# A helical minibinder against dihydroneopterin aldolase

The starting design is a 65-residue helical minibinder that lays its second and third helices against bacterial 7,8-dihydroneopterin aldolase, an enzyme of folate biosynthesis. All structures and binding outcomes here come from computation, and none has been measured.

Target sequence: MDKVFIRGLEVLTTIGVYEWEKGIRQKLCFDLEMGFDNRPAAATDDINLALDYATLSRKICDHASSKVVELVETMAEQVAMLILADERVQWVKVTLTKPGAVPNAAGVGVEILRHRTPAASAC

Starting binder: GISLEDVEQLVREVLQEFGIYDELDEVAELVYFHARHLHEALVIQGFTKEEMKEVYRKMVREARQ

Predicted structure:
């Protein structure tokens, strides 16, 4: 399956467990890969059949900047679910990095992979 | 604007408010680390020097718990 990607999407958001973190915004970096069949859009040159990565990036930034969560795991899960709300996306890989959060490391973070669960009848 | 040298001076001032004069102190090293890391983000957010110092005071208080 083809994929669409967004790399290096930076957002300022409130995140972390420490009290000093709750009054500030810190930079998070998203790297996203989304399973999406690009052939229909390519066959017709029709933007309506493509994954609209510009709108998606804005939705991700709005979500991340409007939420206050303590864990990068939580933020990554929320962004994955936001992306999978588009039924045409079959899977998403979210890499979320908190730069400079730990002394002597350039960054720490999580990388999650979520597949669209087959329609409810598959349960 | 507010330079990295300004940030280091602000941290020093806050540490002195808490009676910490040794920059090799564990709390001092931790606060310098976070302050340097946050520098660009806080400048982009429009923090004043005084607002930055309040963040650093919270770091000192929390590190001493």
């Amino acid at each position: 399956m083809d994929k669409v990607f967004i790399r290096g999407l930076e957002v300022l958001t409130t995140i972390g467990v420490y009290e000093w973190e709750k009054g500030i915004r810190q930079k998070l970096c998203f790297d996203l890969e989304m399973g999406f069949d690009n052939r229909p859009a390519a066959a017709t040159d029709d933007i309506n059949l493509a994954l609209d990565y510009a709108t998606l990036s804005r939705k991700i930034c709005d979500h991340a900047s409007s939420k206050v969560v303590e864990l990068v795991e939580t933020m990554a899960e929320q962004v994955a679910m936001l992306i999978l709300a588009d039924e045409r996306v079959q899977w998403v890989k979210v890499t979320l990095t908190k730069p400079g959060a730990v002394p002597n490391a350039a960054g720490v973070g999580v990388e999650i992979l979520r597949h669209r669960t087959p329609a409810a009848s598959a349960c | 604007g507010i330079s990295l040298e300004d940030v280091e001076q602000l941290v020093r001032e806050v540490l002195q408010e808490f009676g910490i004069y040794d920059e090799l102190d564990e709390v001092a090293e931790l606060v310098y680390f976070h302050a340097r890391h946050l520098h660009e983000a806080l400048v982009i957010q429009g923090f004043t020097k005084e607002e930055m110092k309040e963040v650093y005071r919270k770091m000192v208080r929390e590190a001493r718990q």

The binder meets two stretches of the target. In the first, the target's Trp20 lies against binder residues His34, Leu38, Lys58 and Met59, while its Ile24 is surrounded by the binder's Leu38, Leu42, Phe47 and Val55. On either side, the binder's Glu62 and Gln45 hydrogen-bond to target backbone. The second stretch, a loop running from the target's Pro99 to Pro103, meets the binder's Phe33 and His37.

Each mutant is made from, and compared with, the best design so far, which I call the current lead. Mutations are always in the binder.

## The Gly100 loop

If Phe33 is changed to Tyr, predicted binding goes up. Phenylalanine already rests against the target's Gly100, Val102 and Pro103. Tyrosine keeps those contacts and adds hydrogen bonds to the backbone of Gly100 and Val102. The likely reason for the gain is that this loop has backbone groups free to take a partner, and the hydroxyl supplies one without sacrificing the ring. This mutant becomes the current lead.

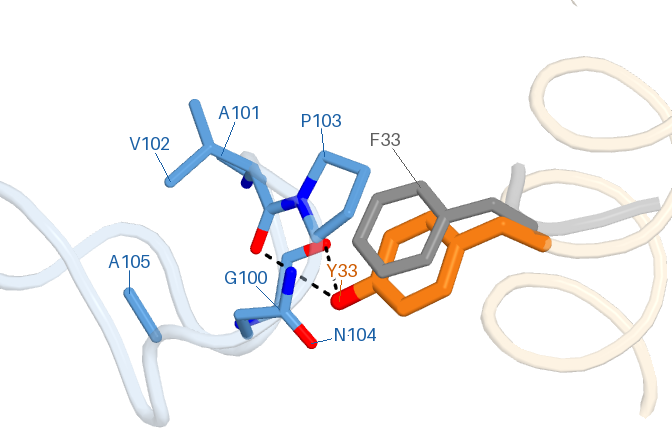
Phe33 to Tyr beside target residues Gly100 to Ala105, with the old side chain in gray, the new one in orange and the target's residues in blue. Here and below, any dashes link polar atoms that lie close in one sampled model; the description keeps to bonds found in a majority of the models.

## Around Ile24 and Trp20

Next comes Val55 to Asp, and modelled binding worsens sharply. Valine, on the third helix, touches the target's Ile24. With aspartate the complex cannot be placed reliably, so there are no new contacts to read. Presumably a carboxylate is too costly to strip of water and press against a hydrocarbon side chain.

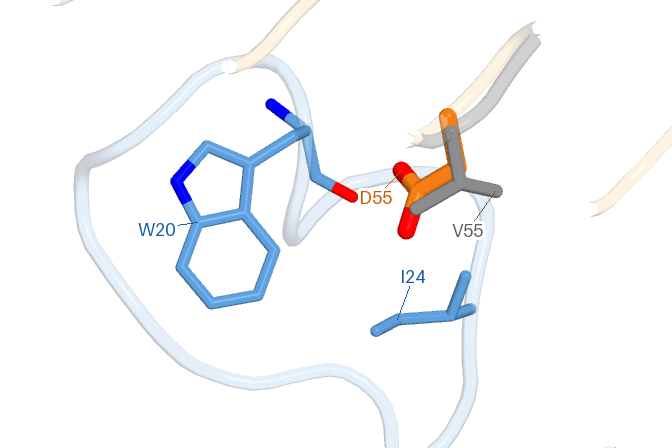
Val55 to Asp, with the mutant laid onto the earlier design's pose, near the target's Trp20 and Ile24.

The Leu42 to Met mutant is predicted to bind more weakly than the current lead. Leucine sits against the target's Ile24, whereas methionine only grazes it. Both are hydrophobic, so shape probably matters: the branched leucine seems to fill a space that the slimmer, more flexible methionine does not.

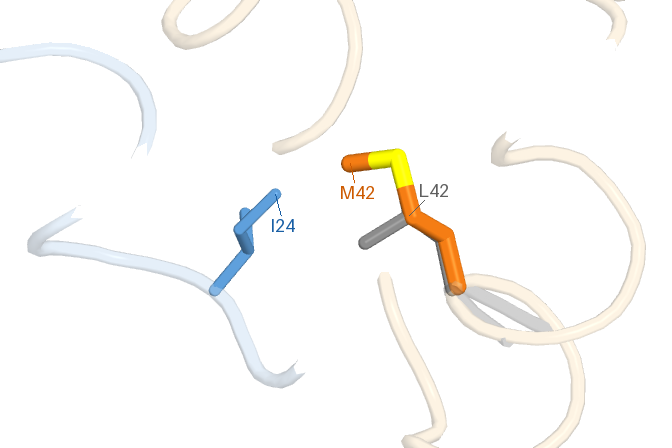
Leu42 to Met next to the target's Ile24.

Glu62 to Arg is expected to leave the strength of the complex about unchanged. Glutamate contacts the target's Tyr18 and Glu19 and hydrogen-bonds to the Glu19 backbone. Arginine gives up that bond and lies against Tyr18 and Trp20 instead. Contact with the aromatic residues may offset the loss, which would explain why a charge reversal costs so little. The lead keeps Glu62.

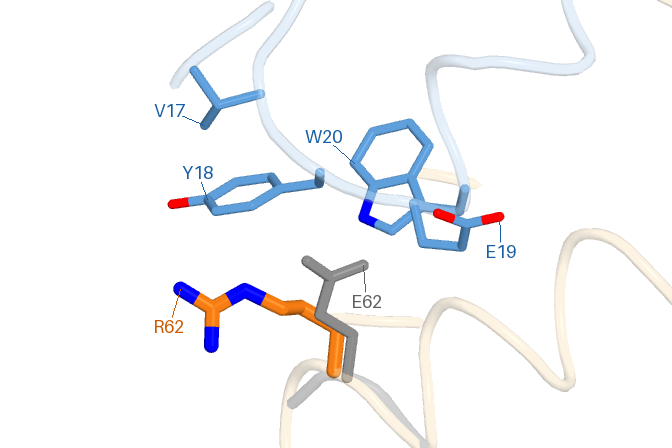
Glu62 to Arg beside the target's Val17, Tyr18, Glu19 and Trp20.

For Phe47 to Tyr, the computed result is a loss. Phenylalanine, in the loop between the binder's second and third helices, leans on the target's Ile24; tyrosine merely brushes Gly23 and Ile24. Elsewhere, the binder's Leu42 loses Ile24 and its Lys58 loses Trp20. New contacts do form, from the binder's Tyr33 to Ala101 and Gln45 to Leu12, along with a salt bridge from its Glu40 to the target's Lys27. I infer that the hydroxyl nudges the binder, and that these additions do not repay the loosened hydrophobic centre.

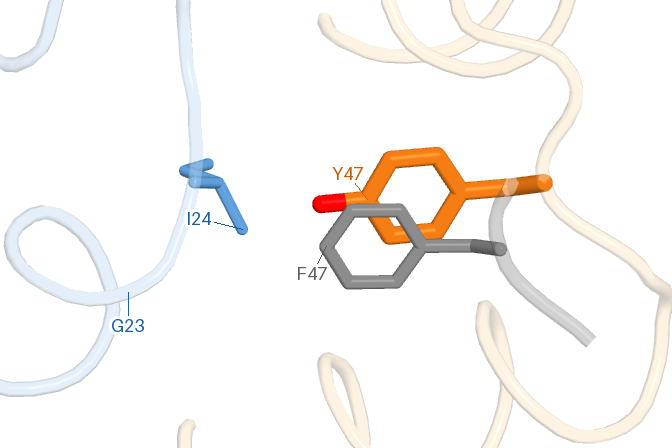
Phe47 to Tyr near the target's Gly23 and Ile24.

With Phe47 to Ala, the binder may well hold the target less tightly, according to the prediction. The ring's contact with the target's Ile24 disappears, and alanine makes no consistent contact in its place. A methyl group is probably too short to reach from this loop.

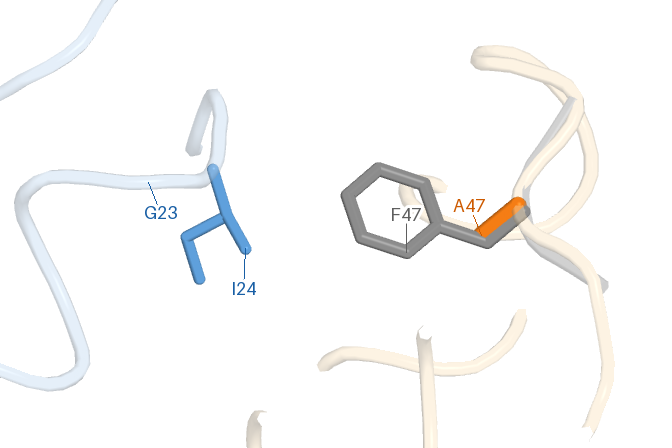
Phe47 to Ala, with the target's Gly23 and Ile24.

If Leu42 is replaced by Arg, predicted binding drops a long way. Leucine's contact with the target's Ile24 is gone, and arginine finds no stable partner. The binder's Gln45 also loses its hold on the target's Arg25, backbone hydrogen bond included, while the binder's Val43 now touches that residue. A long, charged side chain seems to upset the seating of this end of the helix, a much heavier penalty than methionine's loose fit.

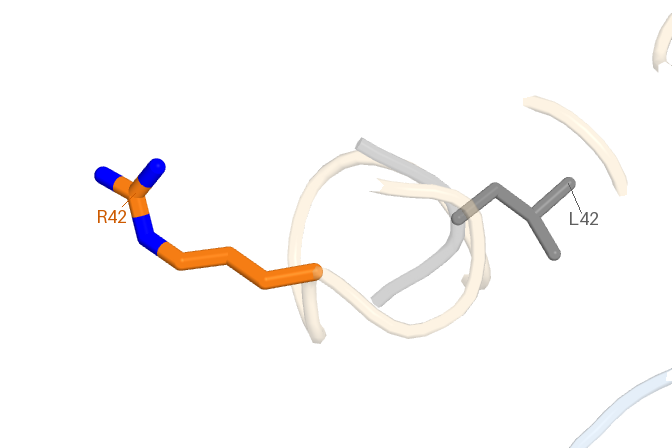
Leu42 to Arg, with the old binder laid onto the new pose and no target residue close enough to be drawn.

## Back at the Gly100 loop

Turning to Tyr33 to His, modelled binding holds about level. Histidine loses tyrosine's contact and hydrogen bond with the target's Val102, but still touches Gly100 and Pro103 and bonds to the Gly100 backbone. A smaller ring with a polar group apparently does enough of the same job. The lead retains Tyr33.

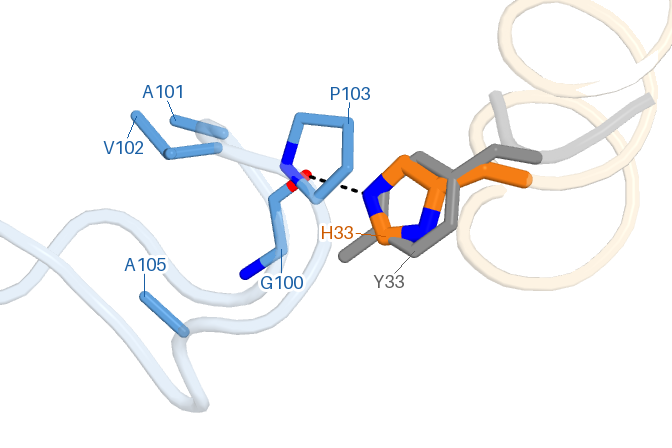
Tyr33 to His against the target's Gly100 to Pro103 and Ala105.

The Tyr33 to Ile mutant is computed to bind less strongly than the current lead. Of tyrosine's partners on the target, only Pro103 remains, and the hydrogen bonds to Gly100 and Val102 are lost. The salt bridge between the binder's Glu40 and the target's Lys27 appears again, and again accompanies a net loss.

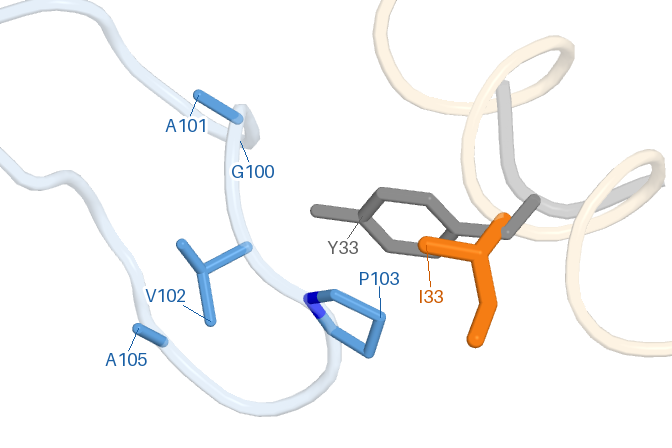
Tyr33 to Ile beside the target's Gly100 to Pro103 and Ala105.

Tyr33 to Leu is expected to weaken the complex. Leucine likewise reaches only the target's Pro103, leaving Gly100 and Val102 without the ring or its hydrogen bonds. Since moving the branch point does not help, the shortfall is probably the missing flat, polar side chain.

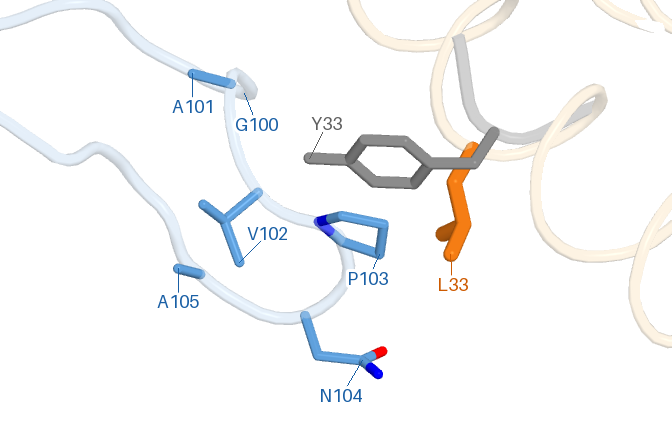
Tyr33 to Leu along the target loop from Gly100 to Ala105.

## The Arg25 and Lys27 edge

The prediction for Gln45 to Tyr is a large loss. Glutamine lies against the target's Arg25 and hydrogen-bonds to its backbone. The tyrosine mutant yields no trustworthy arrangement of the complex, so I can only suggest that a bulky, rigid ring cannot put its polar group where the amide was.

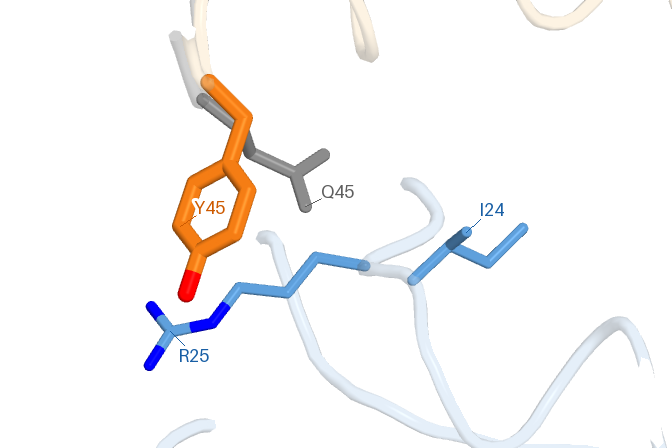
Gln45 to Tyr near the target's Ile24 and Arg25.

With Gln45 to Asn, the binder is predicted to bind far less avidly. Again the model settles on no dependable placement, so the new contacts are unknown. Asparagine keeps the amide but is one methylene shorter, and may fall short of the target's Arg25 backbone. Together with the tyrosine result, this suggests that the position needs precise geometry as well as a polar group.

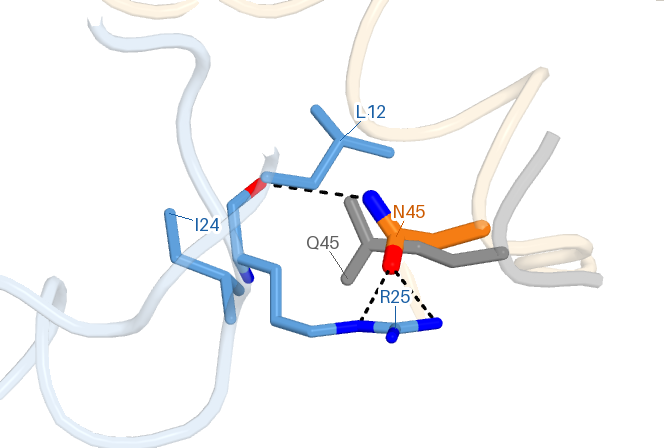
Gln45 to Asn, with the target's Leu12, Ile24 and Arg25.

If Ala41 is changed to Leu, predicted binding rises. Alanine only skims the target's Leu12 and Arg25, while leucine extends to rest against Lys27. Lysine has a long hydrocarbon stem below its charge, so it can be a good neighbour for leucine, which probably fills room that alanine leaves empty. This mutant, carrying Tyr33 and Leu41, becomes the current lead.

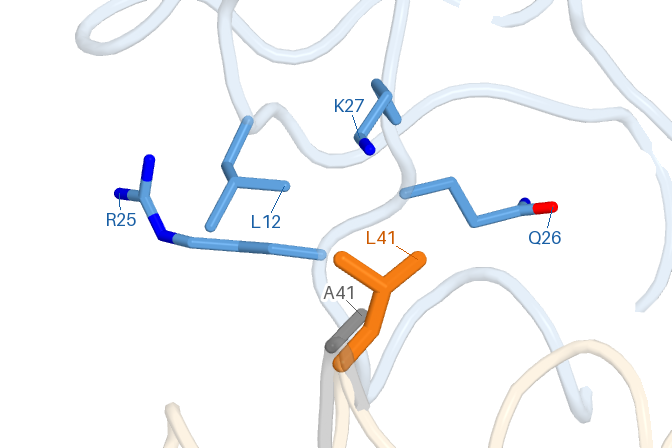
Ala41 to Leu beside the target's Leu12, Arg25, Gln26 and Lys27.

## The Tyr18 to Trp20 backbone

In the case of Glu62 to Asp, modelled binding improves. In the current lead, glutamate contacts the target's Tyr18 and Glu19 and hydrogen-bonds to the backbone of Glu19 and Trp20. Aspartate keeps all of this and also sits against Trp20.

Those target residues open a short helix, where free backbone NH groups typically welcome a carboxylate. The shorter side chain may cap them more snugly, with less flexibility to lose. Since arginine does about as well as glutamate, close fit seems a better explanation than charge alone. Asp62 joins the lead.

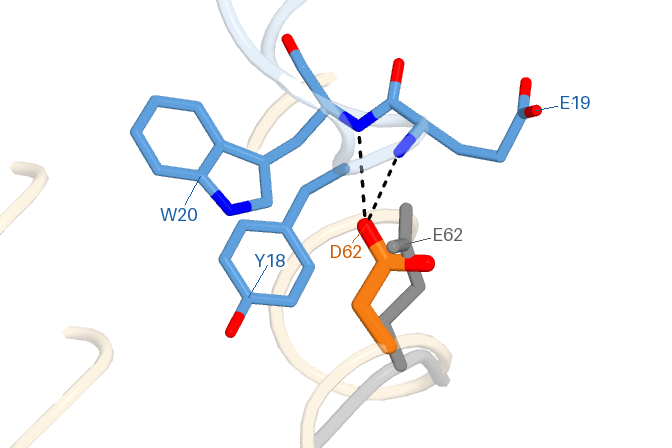
Glu62 to Asp against the target's Tyr18, Glu19 and Trp20.

## The rings facing Gly100 and Ile24

The Tyr33 to Ala mutant is predicted to bind more weakly than the current lead. Alanine retains only the target's Pro103, giving up the contacts and hydrogen bonds at Gly100 and Val102. The binder's His34 now touches Pro103 and its His37 touches Pro99, but these neighbours evidently do not replace the ring.

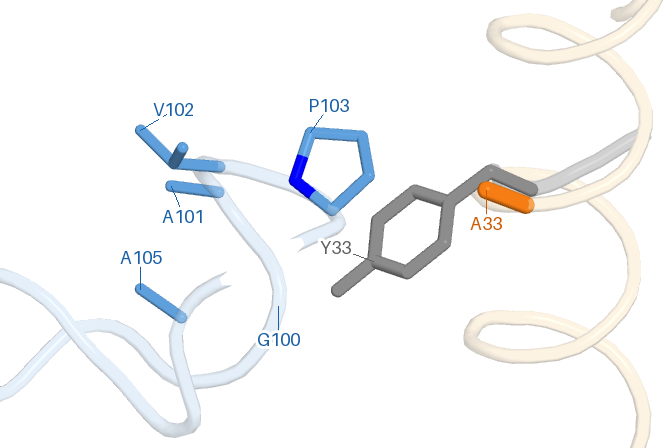
Tyr33 to Ala facing the target's Gly100 to Pro103 and Ala105.

Phe47 to Trp is expected to make the complex weaker. Tryptophan keeps phenylalanine's contact with the target's Ile24 and adds Gly23, yet the binder's Gln45 no longer lies against the target's Arg25. The larger ring may gain its surface at a neighbour's expense. With tyrosine and alanine also predicted to be worse, phenylalanine appears to have the size and apolar character that fit here.

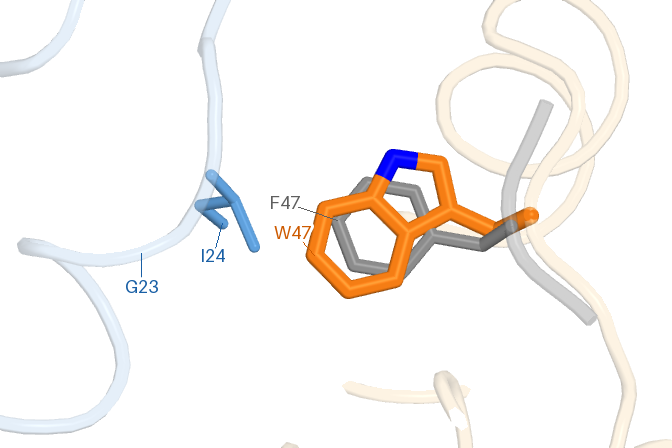
Phe47 to Trp beside the target's Gly23 and Ile24.

## The assembled interface

The best design carries Phe33 to Tyr, Ala41 to Leu and Glu62 to Asp. It is predicted to bind far better than the start, and its interface is modelled with confidence.

Final binder: GISLEDVEQLVREVLQEFGIYDELDEVAELVYYHARHLHELLVIQGFTKEEMKEVYRKMVRDARQ

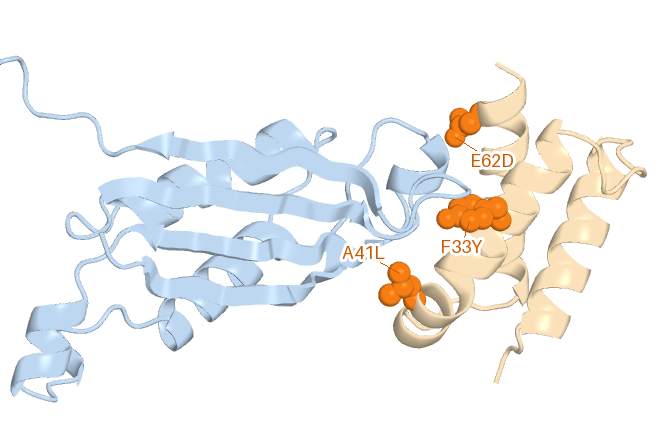
The whole final complex, with the target in pale blue, the binder in pale orange and the side chains that differ from the start as orange spheres.

The predictions favor a closely fitted hydrophobic centre with hydrogen bonds to target backbone around it. The target's Ile24 is best served by the binder's Leu42, Phe47 and Val55, alongside Leu38. Its Trp20 stays covered by the binder's His34, Leu38, Lys58 and Met59, and its Pro99 backbone bonds to the binder's His37, though none of those positions is varied here.

At the edges, the predictions favor a hydrogen-bonding ring, tyrosine or histidine, at binder position 33 for the Gly100 loop. They also favor leucine at 41 against Lys27, glutamine at 45 for the Arg25 backbone, and aspartate at 62 for the backbone of Glu19 and Trp20. They argue against aliphatic side chains at 33, methionine at 42, and a smaller, larger or more polar residue at 47. The heaviest predicted penalties come from putting a charge beside the target's Ile24, at 42 or 55, and from replacing the binder's Gln45.